# Substitutions in a nanobody against a putative pterin-4-alpha-carbinolamine dehydratase

The target is a putative pterin-4-alpha-carbinolamine dehydratase from Rhodobacterales, and the binder is a nanobody of 126 residues.

Target sequence: MSDILSDEARHLLLEPLLKNGWALAEGRDALVKTYKFDSFVDAFGWMTRVAMWAEKWDHHPAWRNVYKTVEVELWSHDLGGLCAQDAKLARKMDSLICQSC

Starting nanobody: QVQLQESGGGLVQAGGSLRLSCAASGSTSSILVMGWYRQAPGKEREFVAGILRSGTTKYADSVKGRFTISRDNAKNTVYLQMNSLKPEDTAVYYCAVSSDPWAFYHPDDEEEFDYWGQGTQVTVSS

A model of the two together, with the target as the first chain:
């Protein structure tokens, strides 16, 4: 699909995500974020909306849900690091949180 | 506001060359991404080439090795040198610009481009 992000792409695509609660994983070229919701139904609903986009783009997160909390890790397994599609899904995940914004 | 003016289109024989230019005017200080798209009759518009202010380039597979995109940041002008032209390159070529780097890394998301030119016809005869 895409190549591993260049330094230029990292500055242009990742910096906005890092300012919005995403972080780089320690020791791995991956984006991580933990989302907390008011209820389990809210968390699961959000995950369902994300899943629709993940399936459309054929780019799926590594994530886990415990009750109201969802922990997300994004990276491209076949590339061994971050590509533009990871940033695209991260941006979409954030946009789906704010339904009343 | 940004206005885009394409030039350099025309009729050329297969194997020939053309150079397209697109000059941006108006509020150009925020232009980060400049690119070329094309639309053949009855087909959807497709990405051709893109360039960041830094000079980093990207090309569609169908034109790679034959087309070269470049830009003059001082003149806010983007160029497309088209060599070894084929009849299938016949299309209206559009210039587009964006302040959002997303447009460069996801060129199939045409909505990420803020401004579009009127287009210039390129016709390649066999």
């Amino acid at each position: 699909m895409s190549d591993i992000l260049s330094d230029e792409a990292r500055h242009l695509l990742l910096e906005p995500l890092l300012k919005n609660g995403w972080a780089l994983a320690e020791g791995r070229d991956a984006l991580v974020k933990t989302y907390k919701f008011d209820s389990f139904v809210d968390a699961f609903g959000w995950m369902t909306r994300v899943a629709m986009w993940a399936e459309k783009w054929d780019h799926h997160p590594a994530w886990r849900n415990v009750y109201k909390t969802v922990e997300v890790e994004l990276w491209s397994h076949d590339l061994g690091g971050l590509c533009a599609q990871d940033a695209k899904l991260a941006r979409k995940m954030d946009s789906l949180i704010c339904q009343s914004c | 506001q940004v206005q885009l003016q394409e030039s350099g289109g025309g009729l050329v024989q297969a194997g020939g060359s053309l150079r397209l230019s697109c000059a941006a005017s108006g509020s150009t200080s925020s232009i980060l991404v400049m690119g070329w798209y094309r639309q053949a009759p009855g087909k959807e518009r497709e990405f051709v080439a893109g360039i960041l202010r830094s000079g980093t380039t990207k090309y569609a597979d169908s034109v790679k090795g034959r087309f070269t995109i470049s830009r003059d940041n001082a003149k806010n002008t983007v160029y497309l040198q088209m060599n070894s032209l084929k009849p299938e390159d016949t299309a209206v070529y559009y210039c587009a610009v964006s302040s959002d780097p997303w447009a460069f890394y996801h060129p199939d998301d045409e909505e990420e481009f803020d401004y579009w030119g009127q287009g210039t016809q390129v016709t390649v005869s066999s």

The site is helical. One stretch of the target presents acidic E8 beside nonpolar A9, L12 and L13, while another runs from A84 to the basic residues K88 and R91. Positions are numbered sequentially along each chain, without an antibody numbering scheme.

All the structures and effects on binding described here are computed predictions, with no laboratory measurement behind them. Each mutant is made from the baseline, the best design so far, and compared with it.

## L to I at position 32 and L to V at position 52

Together, these substitutions are expected to hurt binding severely. In the baseline, the nanobody's L32 in CDR1 grazes target L12, and its L52 in CDR2 rests against target E8. Both replacements branch closer to the backbone, and valine is also shorter. The mutant has no reliable docked pose, and the blame cannot be assigned to either substitution alone.

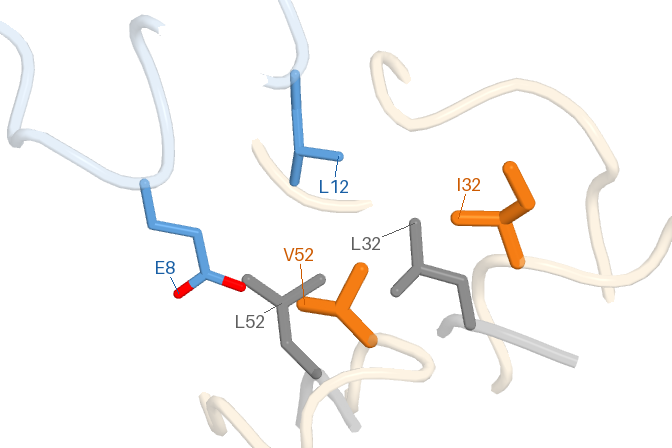
L to I at position 32 and L to V at position 52 near target E8 and L12, with old side chains gray, new ones orange and target residues blue. Each close-up shows one of several predicted models, with close polar atoms joined by dashes; the discussion ignores those that don't recur across predictions.

## L to I at position 32 and P to L at position 101

This pair is also expected to hurt badly. The nanobody's P101, in CDR3, lies against target L12. Leucine keeps the position nonpolar but lacks the ring that restrains the backbone. No trustworthy complex emerges, although the accompanying change at position 32 leaves the cause uncertain.

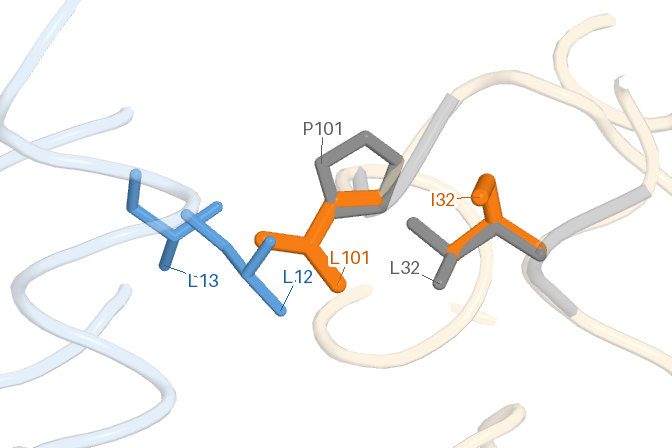
P to L at position 101 and L to I at position 32, overlaid on the baseline pose near target L12 and L13.

## L to Y at position 52

Tyrosine at position 52 is expected to hurt a great deal. The original leucine fits against target E8, whereas the mutant cannot be placed with confidence. A long, rigid aromatic side chain may be a poor match for that space.

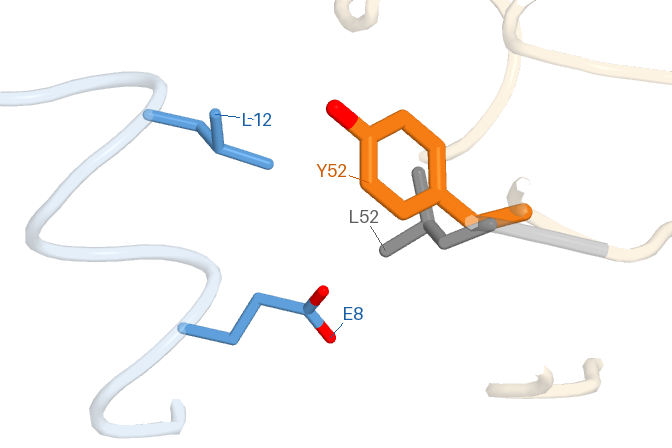
L to Y at position 52, with target E8 and L12.

## Y to N at position 105

Asparagine here is expected to hurt sharply. In the baseline, Y105 of CDR3 covers target A9 and L13. A small polar amide offers little to these nonpolar side chains, which may be why the mutant has no dependable pose.

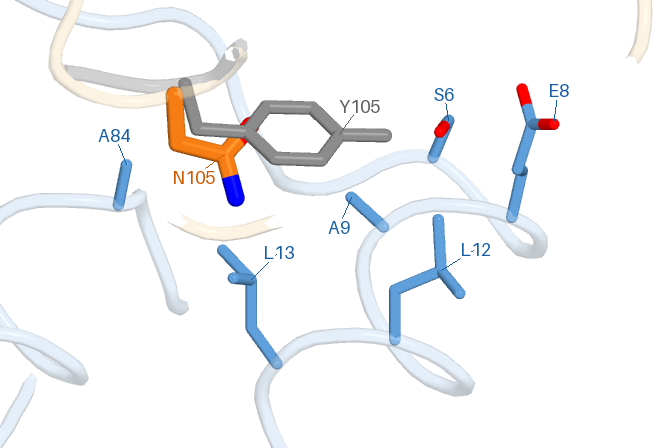
Y to N at position 105, overlaid on the baseline pose among target residues including A9, L12 and L13.

## P to K at position 101

On its own, lysine at position 101 is expected to hurt severely. A compact ring against target L12 gives way to a long, charged chain, and the docking becomes uncertain. Losing either proline's fit or its hold on the loop could account for this.

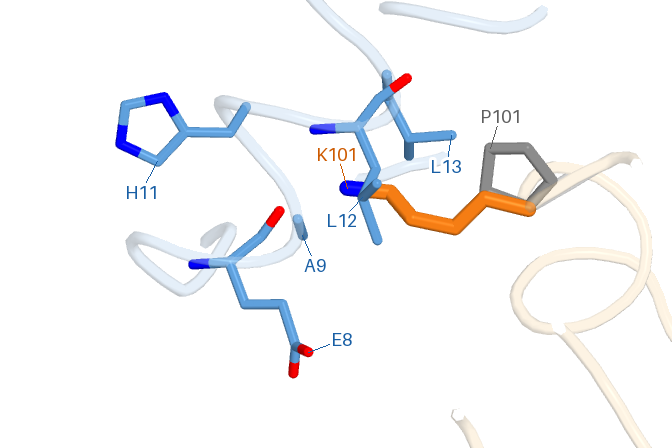
P to K at position 101, overlaid on the baseline pose near target E8, A9, H11, L12 and L13.

## T to I at position 56

This CDR2 substitution is expected to hurt considerably. The nanobody's T56 forms a hydrogen bond to target E8, as does its neighbor S54. Isoleucine keeps threonine's branching but has no hydroxyl to offer a carboxylate. That loss plausibly explains why no convincing pose is found.

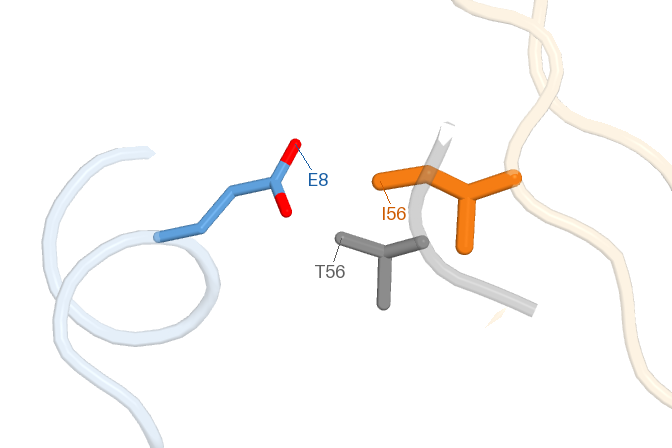
T to I at position 56, beside target E8.

## L to I at position 52

Isoleucine at position 52 is expected to hurt, though less drastically than tyrosine. Like leucine, it sits against target E8, so the contacts do not explain the decline. Because the side chains are isomers, the result suggests that shape matters here as well as size and hydrophobicity.

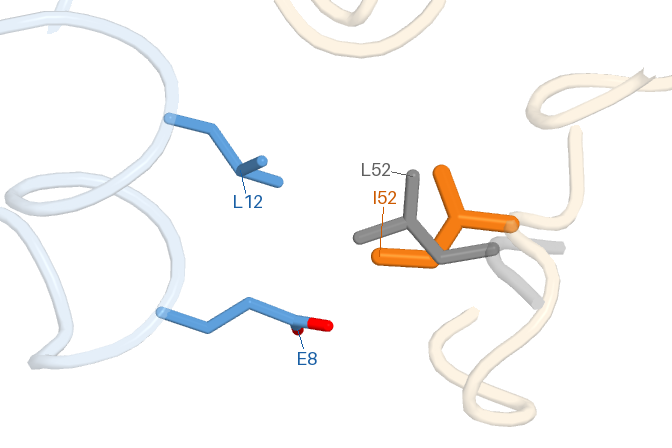
L to I at position 52, with target E8 and L12.

## Y to M at position 105

Methionine is expected to hurt heavily in place of Y105. It is nonpolar and could in principle cover target A9 and L13, yet the mutant has no well-defined pose. Taken with asparagine, this suggests a need for tyrosine's broad, rigid ring, or possibly its hydroxyl.

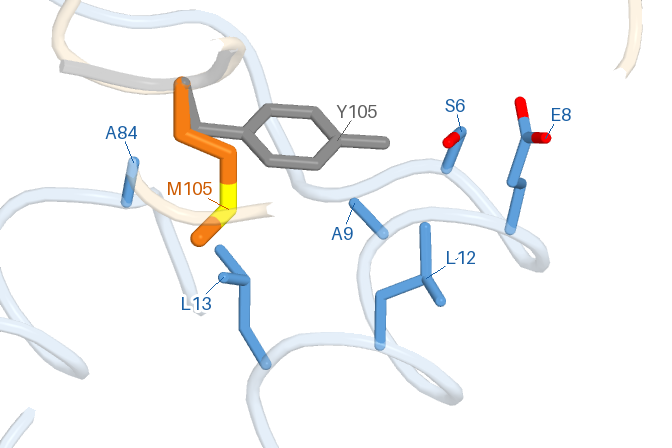
Y to M at position 105, overlaid on the baseline pose among target residues including A9, L12 and L13.

## T to H at position 56

With histidine at position 56, the substitution is again expected to hurt greatly. Histidine can donate a hydrogen bond, but from a bulkier group with a different reach, and no reliable complex is predicted. Both mutants at this position are consistent with target E8 needing a small, well-placed donor. The starting nanobody is still the baseline.

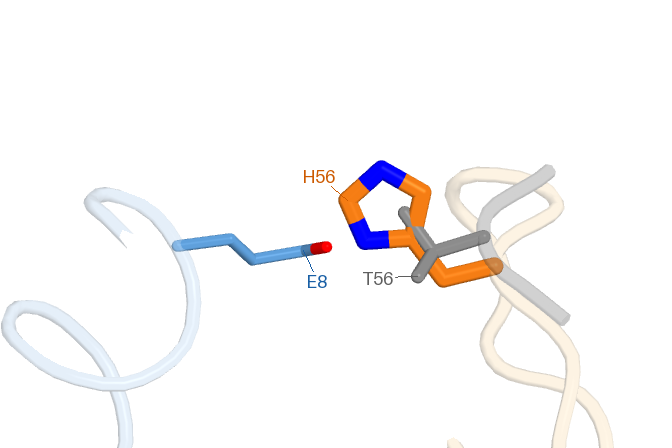
T to H at position 56, beside target E8.

## L to A at position 32 and W to F at position 102

These substitutions together are expected to help, and the mutant becomes the baseline. In CDR3, W102 lies against target L13, A87, K88 and R91. The smaller F102 keeps L13, K88 and R91 but no longer reaches A87. A phenyl ring may sit more comfortably between the leucine and the hydrocarbon stems of the basic residues.

Meanwhile, A32 gives up the light touch on target L12, and the nanobody's L52 loses its contact with E8. These losses do not explain the gain, and this comparison alone cannot credit either substitution.

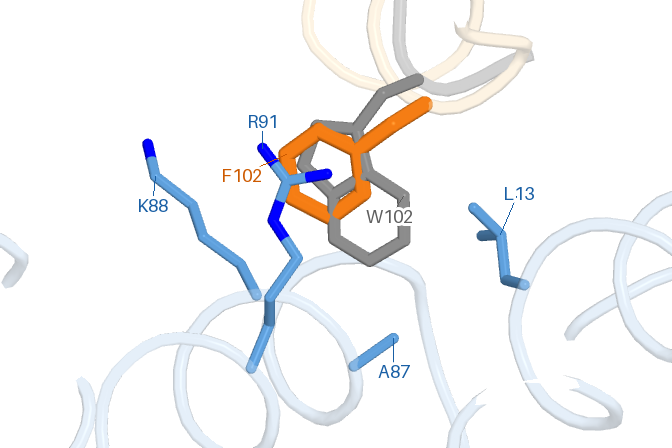
W to F at position 102, with target L13, A87, K88 and R91.

## P to D at position 101

Aspartate at position 101 is expected to hurt the new baseline severely. It puts a carboxylate where proline meets nonpolar target L12, and the pose can no longer be trusted. Since both charge signs fare badly, the likelier cause is the loss of proline's shape and rigidity.

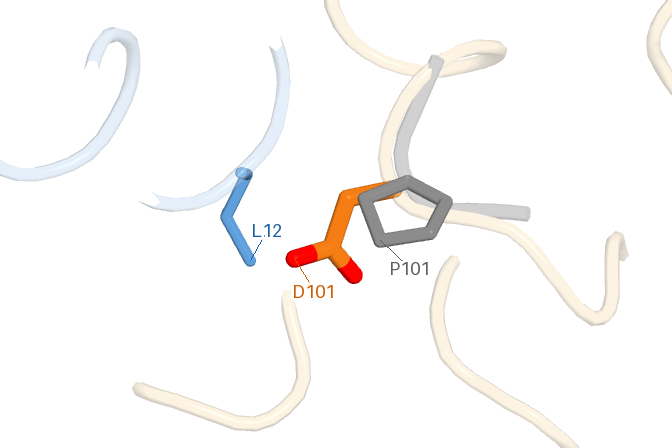
P to D at position 101, overlaid on the baseline pose beside target L12.

## H to F at position 106

Phenylalanine at this CDR3 position is expected to help, and it is carried forward. H106 rests on target A84 and K88 and forms a hydrogen bond to the backbone of A84. F106 gives up that bond, keeps both packing contacts and also reaches Q85. Broader nonpolar coverage of the helix appears to be worth more than the hydrogen bond.

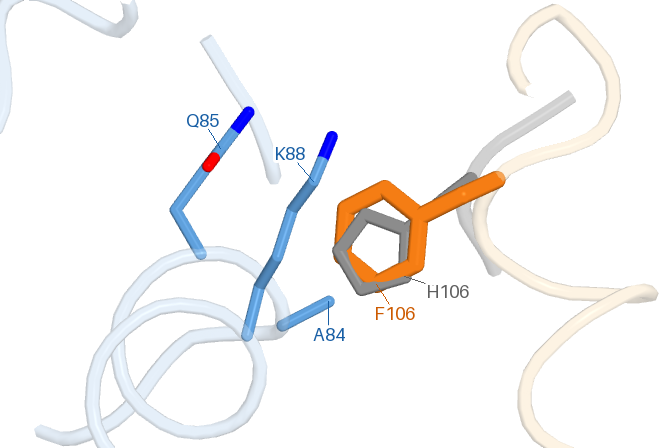
H to F at position 106, with target A84, Q85 and K88.

## F to S at position 106

Shrinking the new phenylalanine to serine is expected to hurt. S106 leaves target A84 and Q85 and only brushes K88. This supports the inference that the position contributes by covering surface, and the baseline keeps F106.

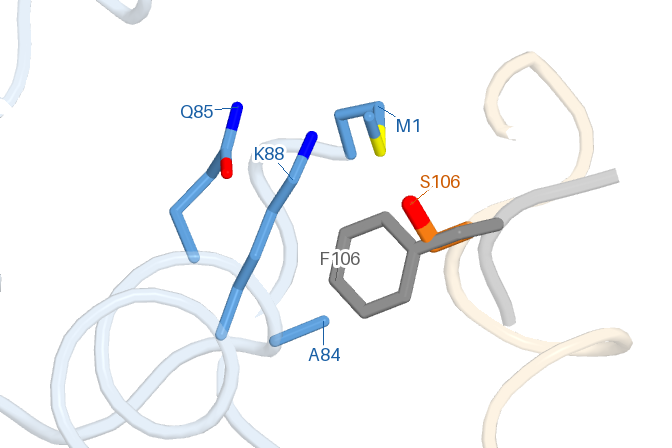
F to S at position 106, with target M1, A84, Q85 and K88.

## D to I at position 109

Isoleucine at position 109 is expected to make little difference. D109 of CDR3 forms a salt bridge with target K88, which I109 merely grazes. The bridge may be worth little because water competes for both charges. With no gain from the substitution, the baseline retains D109.

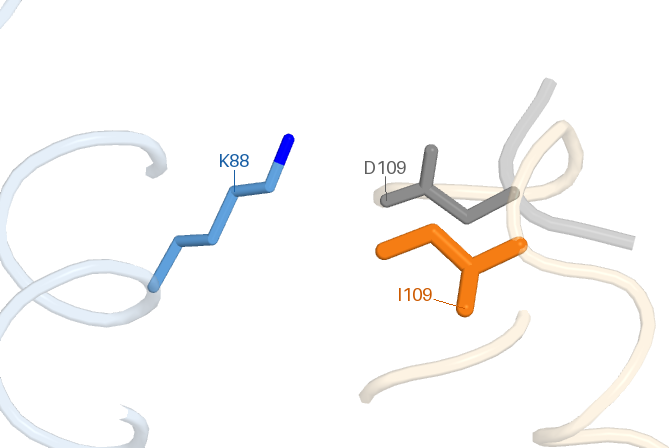
D to I at position 109, beside target K88.

## A to L at position 32

Returning position 32 to leucine is expected to help, and this mutant becomes the baseline. Where A32 has no steady contact, L32 lightly touches target L12. Elsewhere, the nanobody's L52 regains target E8 and its P101 gains L13, so leucine may act mainly by supporting the neighboring loops.

The result also suggests that the earlier paired gain came from W to F at position 102, although position 106 has changed in between.

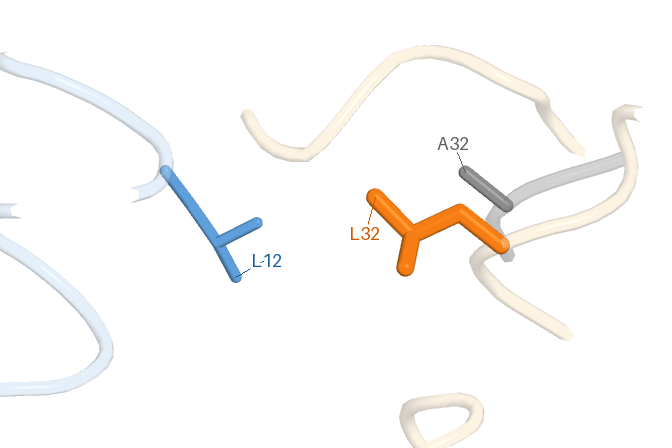
A to L at position 32, beside target L12.

## P to S at position 101

Serine at position 101 is expected to hurt greatly. P101 now lies against target L12 and L13, whereas S101 makes no lasting contact and the nanobody shifts its pose. Since even a small, uncharged residue fares badly, bulk and charge cannot be the whole explanation here. Proline probably both supplies packing and shapes CDR3, and it stays in the baseline.

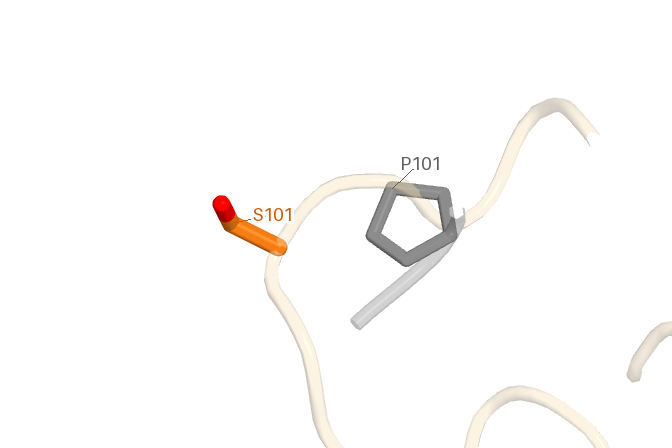
P to S at position 101, with the baseline nanobody overlaid on the new pose and no target residue close enough to be drawn.

## The resulting design

The best design carries W to F at position 102 and H to F at position 106, with the original leucine at position 32. It is expected to bind far better than the starting nanobody, and its interface is predicted with confidence. In this complex, F102 also touches target A87, L52 reaches target L12, and the nanobody's D100 joins its E112 in forming salt bridges with target R91.

Final nanobody: QVQLQESGGGLVQAGGSLRLSCAASGSTSSILVMGWYRQAPGKEREFVAGILRSGTTKYADSVKGRFTISRDNAKNTVYLQMNSLKPEDTAVYYCAVSSDPFAFYFPDDEEEFDYWGQGTQVTVSS

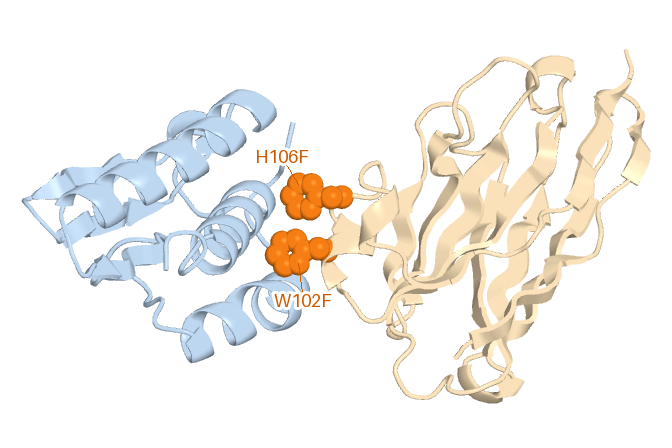
The whole final complex, with the target pale blue, the nanobody pale orange and the side chains that differ from the start as orange spheres.

## What the target wants from a binder

The predictions favor a CDR3 that lays rings against the helices. P101 meets target L12 and L13, and Y105 covers A9 and L13. F102 spans L13, A87, K88 and R91, while F106 covers A84, Q85 and K88. Phenylalanine is preferred to the polar residues tried at position 106, and probably to tryptophan at position 102.

Around target E8, the predictions favor small hydroxyl donors and a leucine, supplied by the nanobody's T56, S54 and L52, although S54 is untested. Leucine also suits position 32 better than alanine, despite its slight direct contact. Acidic nanobody residues complement target K88 and R91, but the salt bridge from D109 appears dispensable, and those from D100 and E112 are untested.

The substitutions to avoid are those that remove the ring at position 101 or 105, put a larger residue in place of T56, alter the shape of L52, or put a small side chain at position 32 or 106. On this surface, a similar chemical class is often not enough, and predicted binding appears to depend on the exact shape of the side chain.